Nanobody mutations against an AsnC/Lrp ligand-binding domain

The target is a transcription regulator AsnC/Lrp ligand binding domain-containing protein from Actinomycetota.

Target sequence: MVHAYILIQTEVGKAAAVAAEISGIPGVSTAEDVTGPYDVIVRADADTVDQLGQLVVAKIQNVEGITRTLTCPVVHL

Starting nanobody, numbered sequentially along the chain: QVQLVESGGGLVQPGRSLRLSCAASGYTYDIYYMAWYRQAPGKQRELVASILSDGSTYYADSVKGRFTISRDNGKNTVYLQMNSLKPEDTAVYYCNVDFGQYWGQGTQVTVSS

The two are predicted to dock like this:
Amino acid sequence: MVHAYILIQTEVGKAAAVAAEISGIPGVSTAEDVTGPYDVIVRADADTVDQLGQLVVAKIQNVEGITRTLTCPVVHL
Amino acid sequence: QVQLVESGGGLVQPGRSLRLSCAASGYTYDIYYMAWYRQAPGKQRELVASILSDGSTYYADSVKGRFTISRDNGKNTVYLQMNSLKPEDTAVYYCNVDFGQYWGQGTQVTVSS
């Protein structure tokens, strides 16, 4: 089991819509629009690191309005 | 500024080999995840192989036994050795670092007789 936080920058005004769409993706536990240098913070879980990569690349990054993602896998719990 | 520079693509006959390279520059920290994705015309981009900083690897079923991913941590470079190439391997191959945060511009691989 791999856990990660995914920091997302969106187009202006898109954070709430992006967060809502990402919240519906299997493997995502939370997606919250936030203030600061990123617009949405996502908590996600996957069985393997390659499945985490596919979640980000094939699912999250396809959501309209996303301009950047930064994935931070959780290590050493 | 992070940059990914890919090389090694080309046109080859079935059964031949190619070796792709991707050098990552501009990093100020250790790169954890390096991967190769590919996208054929009309298809979604798919994961081909990935390698972690500890050397752990993953391969898609369609390439197991034929492709080998490796990395040189001292150079922040990832390689994909592609043996026994088939026409179905024809695609643009993209280097990826940090789970889609950075992408190369892609290198074309065409396997055709």

All structures and binding effects here come from computation, not experiment.

Candidate 1. Y32W and Y33M, both in the nanobody's CDR1, score below the starting design. One enlarges an aromatic ring and the other replaces a ring with a flexible chain. Neither design has a reliable pose, so contacts cannot explain the drop. The starting design remains the template.

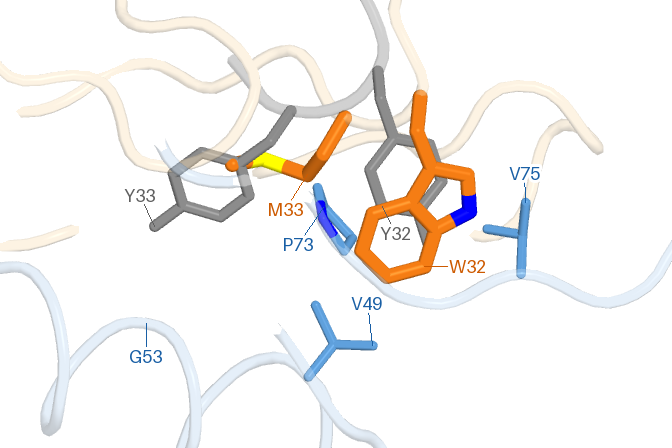
Y32W and Y33M near target V49, G53, P73 and V75, with old side chains gray, new ones orange and target residues blue. In every panel, a dashed line is a polar contact in that particular model; the text counts only contacts that most of the models share.

Candidate 2. With L52V in CDR2 and Q101D in CDR3, computed binding goes up. A credible pose emerges, in which the smaller V52 rests against target V49 on a helix. D101 lies along a target strand, touching L70 and T71 and hydrogen-bonding to T69 and T71, including the T71 backbone. Threonine hydroxyls suit a carboxylate, though either mutation could account for the gain. This becomes the template.

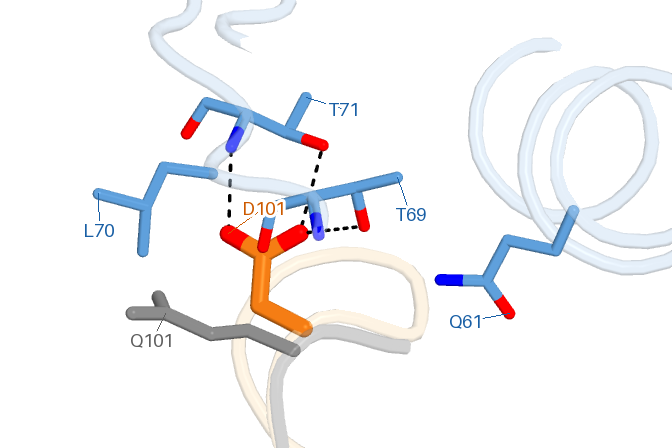
Q101D beside target Q61, T69, L70 and T71.

Candidate 3. Y33L in CDR1 and Y58H in CDR2 give what is expected to be a weaker binder. In the template, Y33 leans on target V49 and Y58 on target D50. The smaller replacements may cover this helix less well, but the candidate has no dependable pose to confirm that.

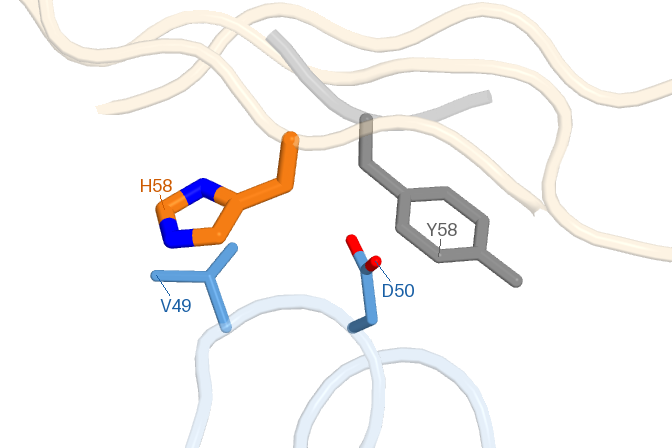
Y58H near target V49 and D50.

Candidate 4. S50P in CDR2 and G100K in CDR3 score far below the template. S50 only grazes target D50, while the G100 backbone hydrogen-bonds to target Q61. The pose becomes uncertain. Proline may distort the nanobody's strand, or lysine may crowd a loop that needs glycine's compactness.

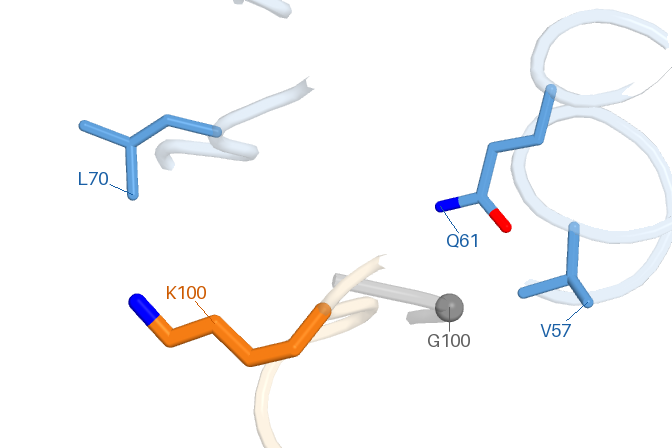
G100K with target V57, Q61 and L70.

Candidate 5. The CDR3 pair D101H and Y102D scores above the template. H101 gives up the aspartate's bonds to target T69 and T71, keeps contact with L70, and now both lies against and hydrogen-bonds to target R68. At nanobody position 102, a hydrogen bond to R68 becomes a salt bridge. A ring alongside the arginine and a negative charge facing it plausibly work together. Both mutations join the template.

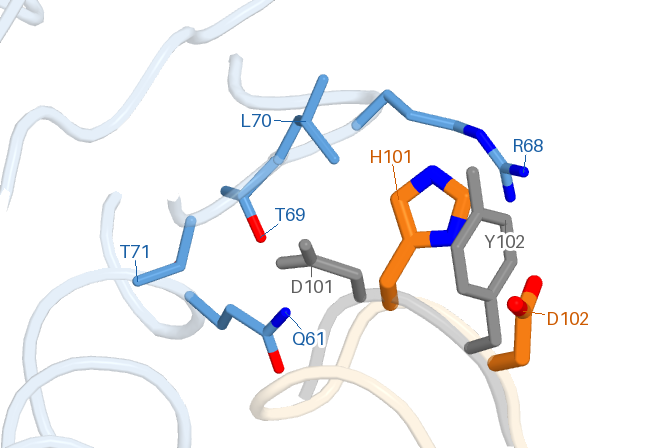
D101H and Y102D among target Q61, R68, T69, L70 and T71.

Candidate 6. Computed binding goes down sharply with F99Y and G100A in CDR3, and no reliable pose remains. The template's F99 sits in a largely nonpolar patch formed by target V49, L52, G53, T71 and P73, where an added hydroxyl may be hard to bury. Alanine could also disturb the backbone bond from G100 to target Q61.

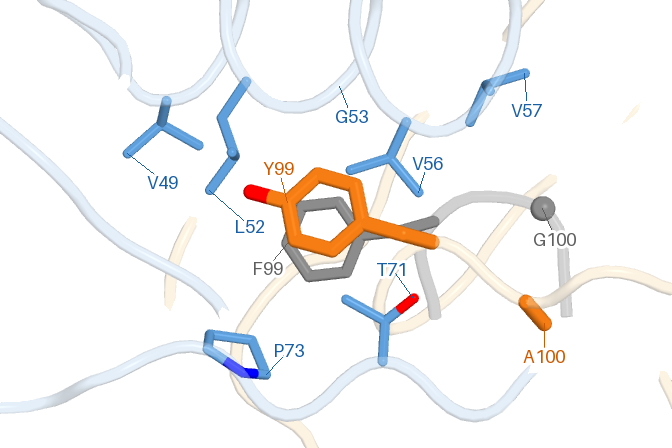
F99Y and G100A by target V49, L52, G53, V56, V57, T71 and P73.

Candidate 7. Y32V in CDR1 with G100R in CDR3 is expected to be a much weaker binder. Valine removes the ring that rests on target P73, and arginine adds bulk and charge where the loop meets target Q61. The pose is unresolved. Three different replacements of G100 now accompany large drops, though each comes with a second mutation.

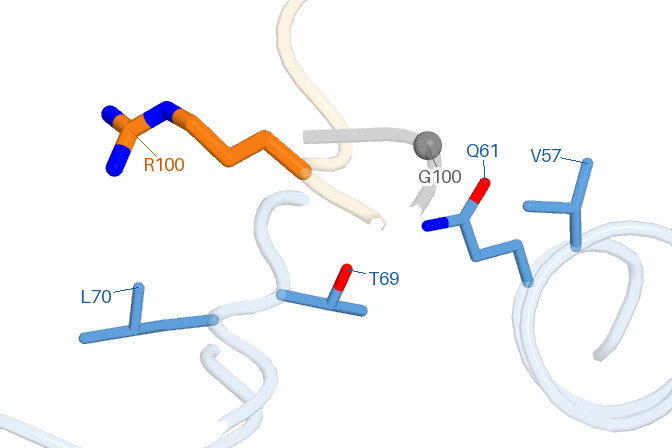
G100R near target V57, Q61, T69 and L70.

Candidate 8. Combining Y33L and F99Y puts the score far below the template's, with no trustworthy pose. Y33 ordinarily touches target V49, which also borders the patch holding F99, so both changes may unsettle the same nonpolar surface. G100 is intact here, which adds suspicion to the F99Y hydroxyl without isolating it.

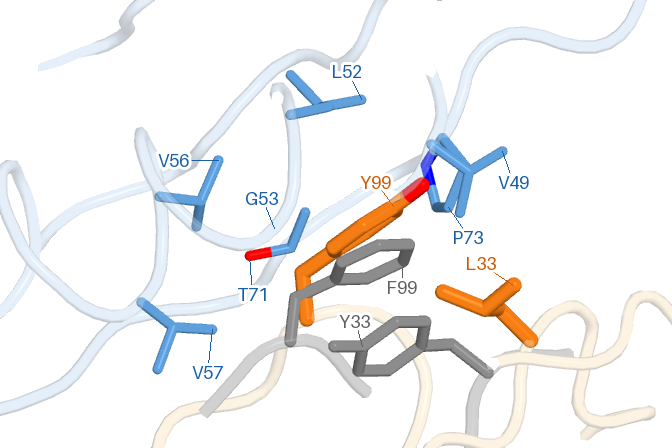
F99Y and Y33L with target V49, L52, G53, V56, V57, T71 and P73.

Candidate 9. For Y58D in CDR2 and H101D in CDR3, computed binding goes down. D101 leaves target L70 but forms a salt bridge with R68 and hydrogen bonds with T69. Nanobody Y37 and S50 gain hydrogen bonds to the target G53 backbone and D50, respectively, and F99 reaches target V56. However, D58 places a negative charge beside target D50, and that repulsion may outweigh the additions.

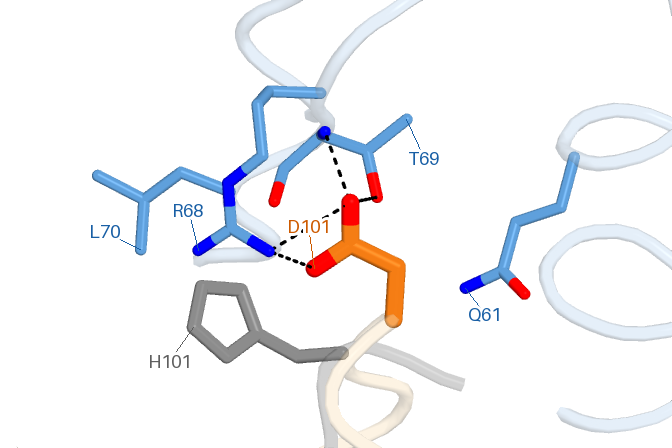
H101D beside target Q61, R68, T69 and L70.

Candidate 10. Y32S in CDR1 and Y58F in CDR2 score below the template. F58 still lies against target D50, as the tyrosine does, but S32 loses target P73 and finds no lasting partner. Nanobody H101 also loses its hold on target R68. Removing the ring from the proline is a plausible cause, although the missing Y58 hydroxyl may matter too.

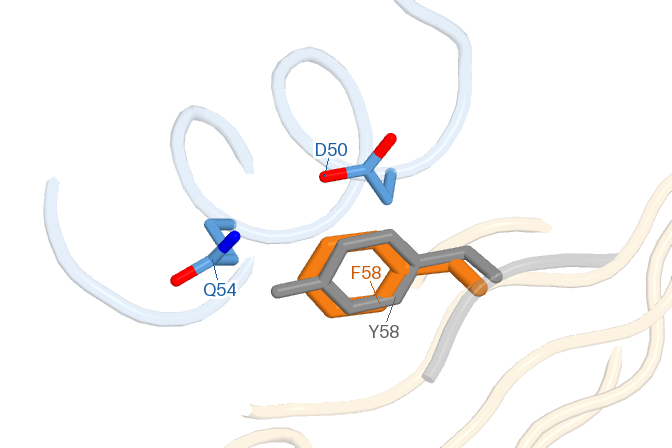
Y58F near target D50 and Q54.

Candidate 11. A much weaker binder is expected from V52F in CDR2 and H101I in CDR3. Phenylalanine may be too large where V52 meets target V49, and the branched isoleucine offers neither histidine's flat face nor its hydrogen bond to target R68. With no settled pose, both explanations are tentative.

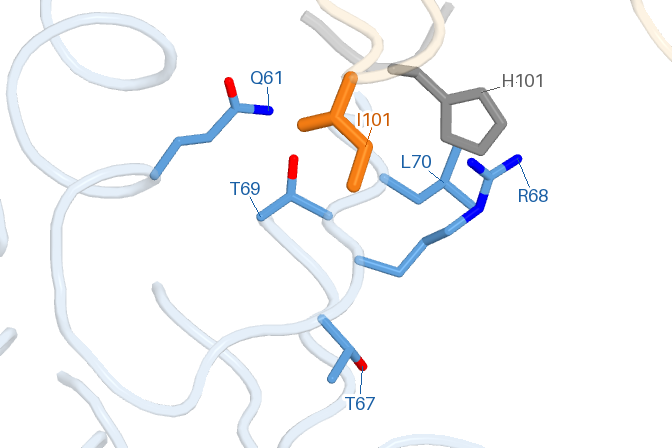
H101I, overlaid on the template's pose, with target Q61, T67, R68, T69 and L70.

Candidate 12. S50N in CDR2 and F99L in CDR3 score about level with the template. N50 makes fuller contact with target D50 than serine does. L99 loses target V49 and G53 but keeps L52, T71 and P73, and its backbone hydrogen-bonds to T71. The patch seems to accept another hydrophobic side chain, unless N50 masks a cost. The template is unchanged.

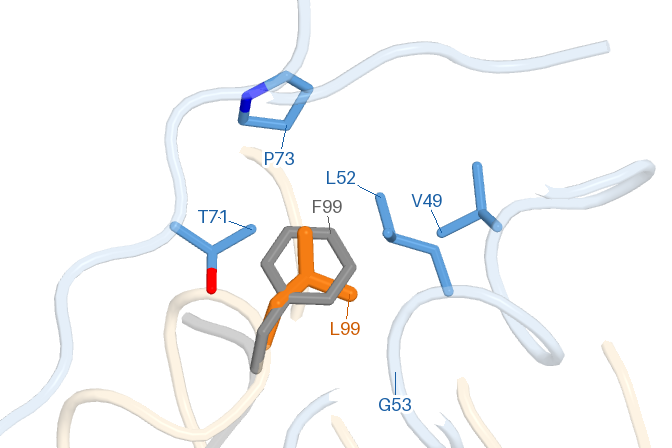
F99L among target V49, L52, G53, T71 and P73.

Candidate 13. With F99K and H101E in CDR3, computed binding goes down steeply. Lysine brings a charge to the nonpolar patch around target L52, where burial is likely costly. Glutamate replaces the ring against target R68 and L70. It could in principle pair with the arginine, but no convincing pose forms.

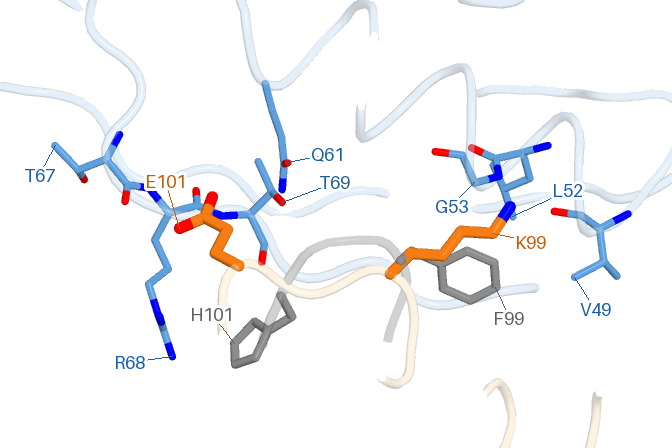
F99K and H101E, overlaid on the template's pose, with target V49, L52, G53, Q61, T67, R68 and T69.

Candidate 14. Y58K in CDR2 and G100L in CDR3 score far below the template. Lysine might complement target D50, but it removes the ring lying against that residue. Leucine adds bulk where the G100 backbone bonds to target Q61. The pose is unreliable, so any benefit from the charge cannot be judged.

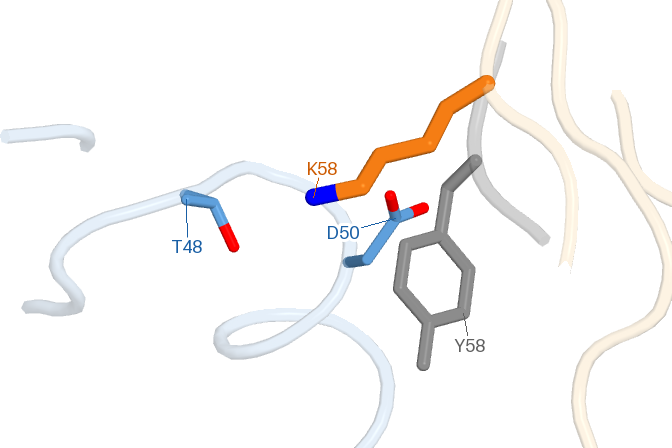
Y58K near target T48 and D50.

Candidate 15. S50L in CDR2 and H101W in CDR3 yield what is expected to be a much stronger binder. L50 trades serine's glancing touch on target D50 for nonpolar contact with V49. W101 gives up target L70 and the hydrogen bond to R68, but spreads across Q61, I66, T67, R68 and T69 and hydrogen-bonds to the T67 backbone. The pose shifts: nanobody Y32 reaches target V75, and Y33 and D98 reach target P73. Meanwhile, nanobody L47, V52 and F99 lose target Q54, V49 and T71 packing, respectively. The broad indole and the leucine probably improve the fit, though their shares cannot be separated. This becomes the template.

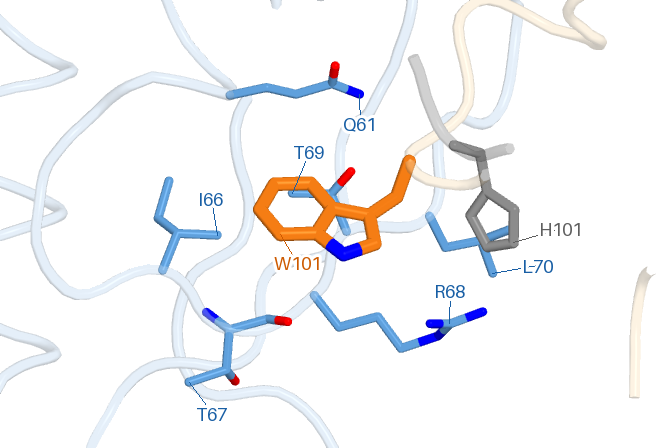
H101W with target Q61, I66, T67, R68, T69 and L70.

Candidate 16. D98W and D102R, both in CDR3, send computed binding far down, leaving no dependable pose. Tryptophan may crowd the spot where D98 touches target P73. Arginine replaces the salt-bridge partner of target R68 with a like charge, which would probably repel it.

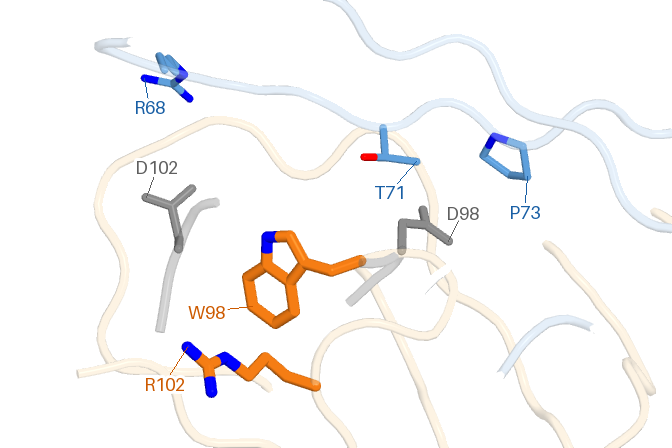
D98W and D102R near target R68, T71 and P73.

The best design is candidate 15, which carries S50L, L52V, Q101W and Y102D. It scores far above the starting nanobody and has a confidently predicted interface.

Final sequence: QVQLVESGGGLVQPGRSLRLSCAASGYTYDIYYMAWYRQAPGKQRELVALIVSDGSTYYADSVKGRFTISRDNGKNTVYLQMNSLKPEDTAVYYCNVDFGWDWGQGTQVTVSS

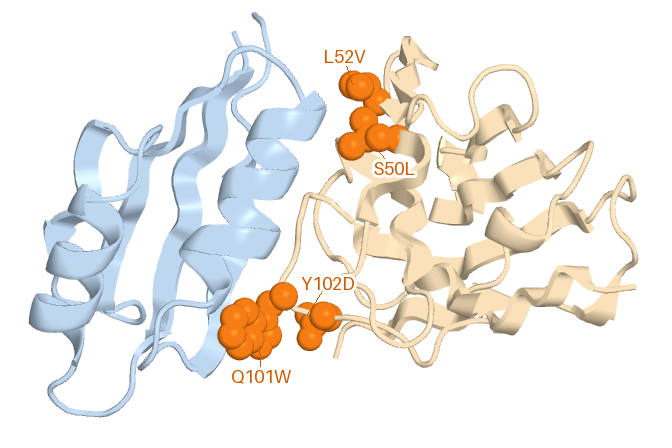
The whole final complex, with the target pale blue, the nanobody pale orange and side chains that differ from the start as orange spheres.

The predictions favor an interface centered on CDR3, although paired mutations leave each position's preference an inference. Nanobody position 99 wants a hydrophobic side chain. F99 covers target V49, L52, G53, V56 and V57 while its backbone bonds to Q61 and T71, and leucine appears tolerated in the earlier pose. Position 100 is best left as glycine. Position 101 does best with tryptophan, spanning target Q61 and I66 through T69, and position 102 with an aspartate facing target R68.

Around this core, the models favor nanobody Y32 and Y33 against target P73, L50 against target V49, and Y58 against target V49 and D50. Nanobody L47, D98 and W103 add contacts with target D50, P73 and V57, respectively. They argue against a hydroxyl or charge at nanobody position 99, any side chain at 100, loss of the tyrosines at 32, 33 and 58, and like charges beside target D50 or R68.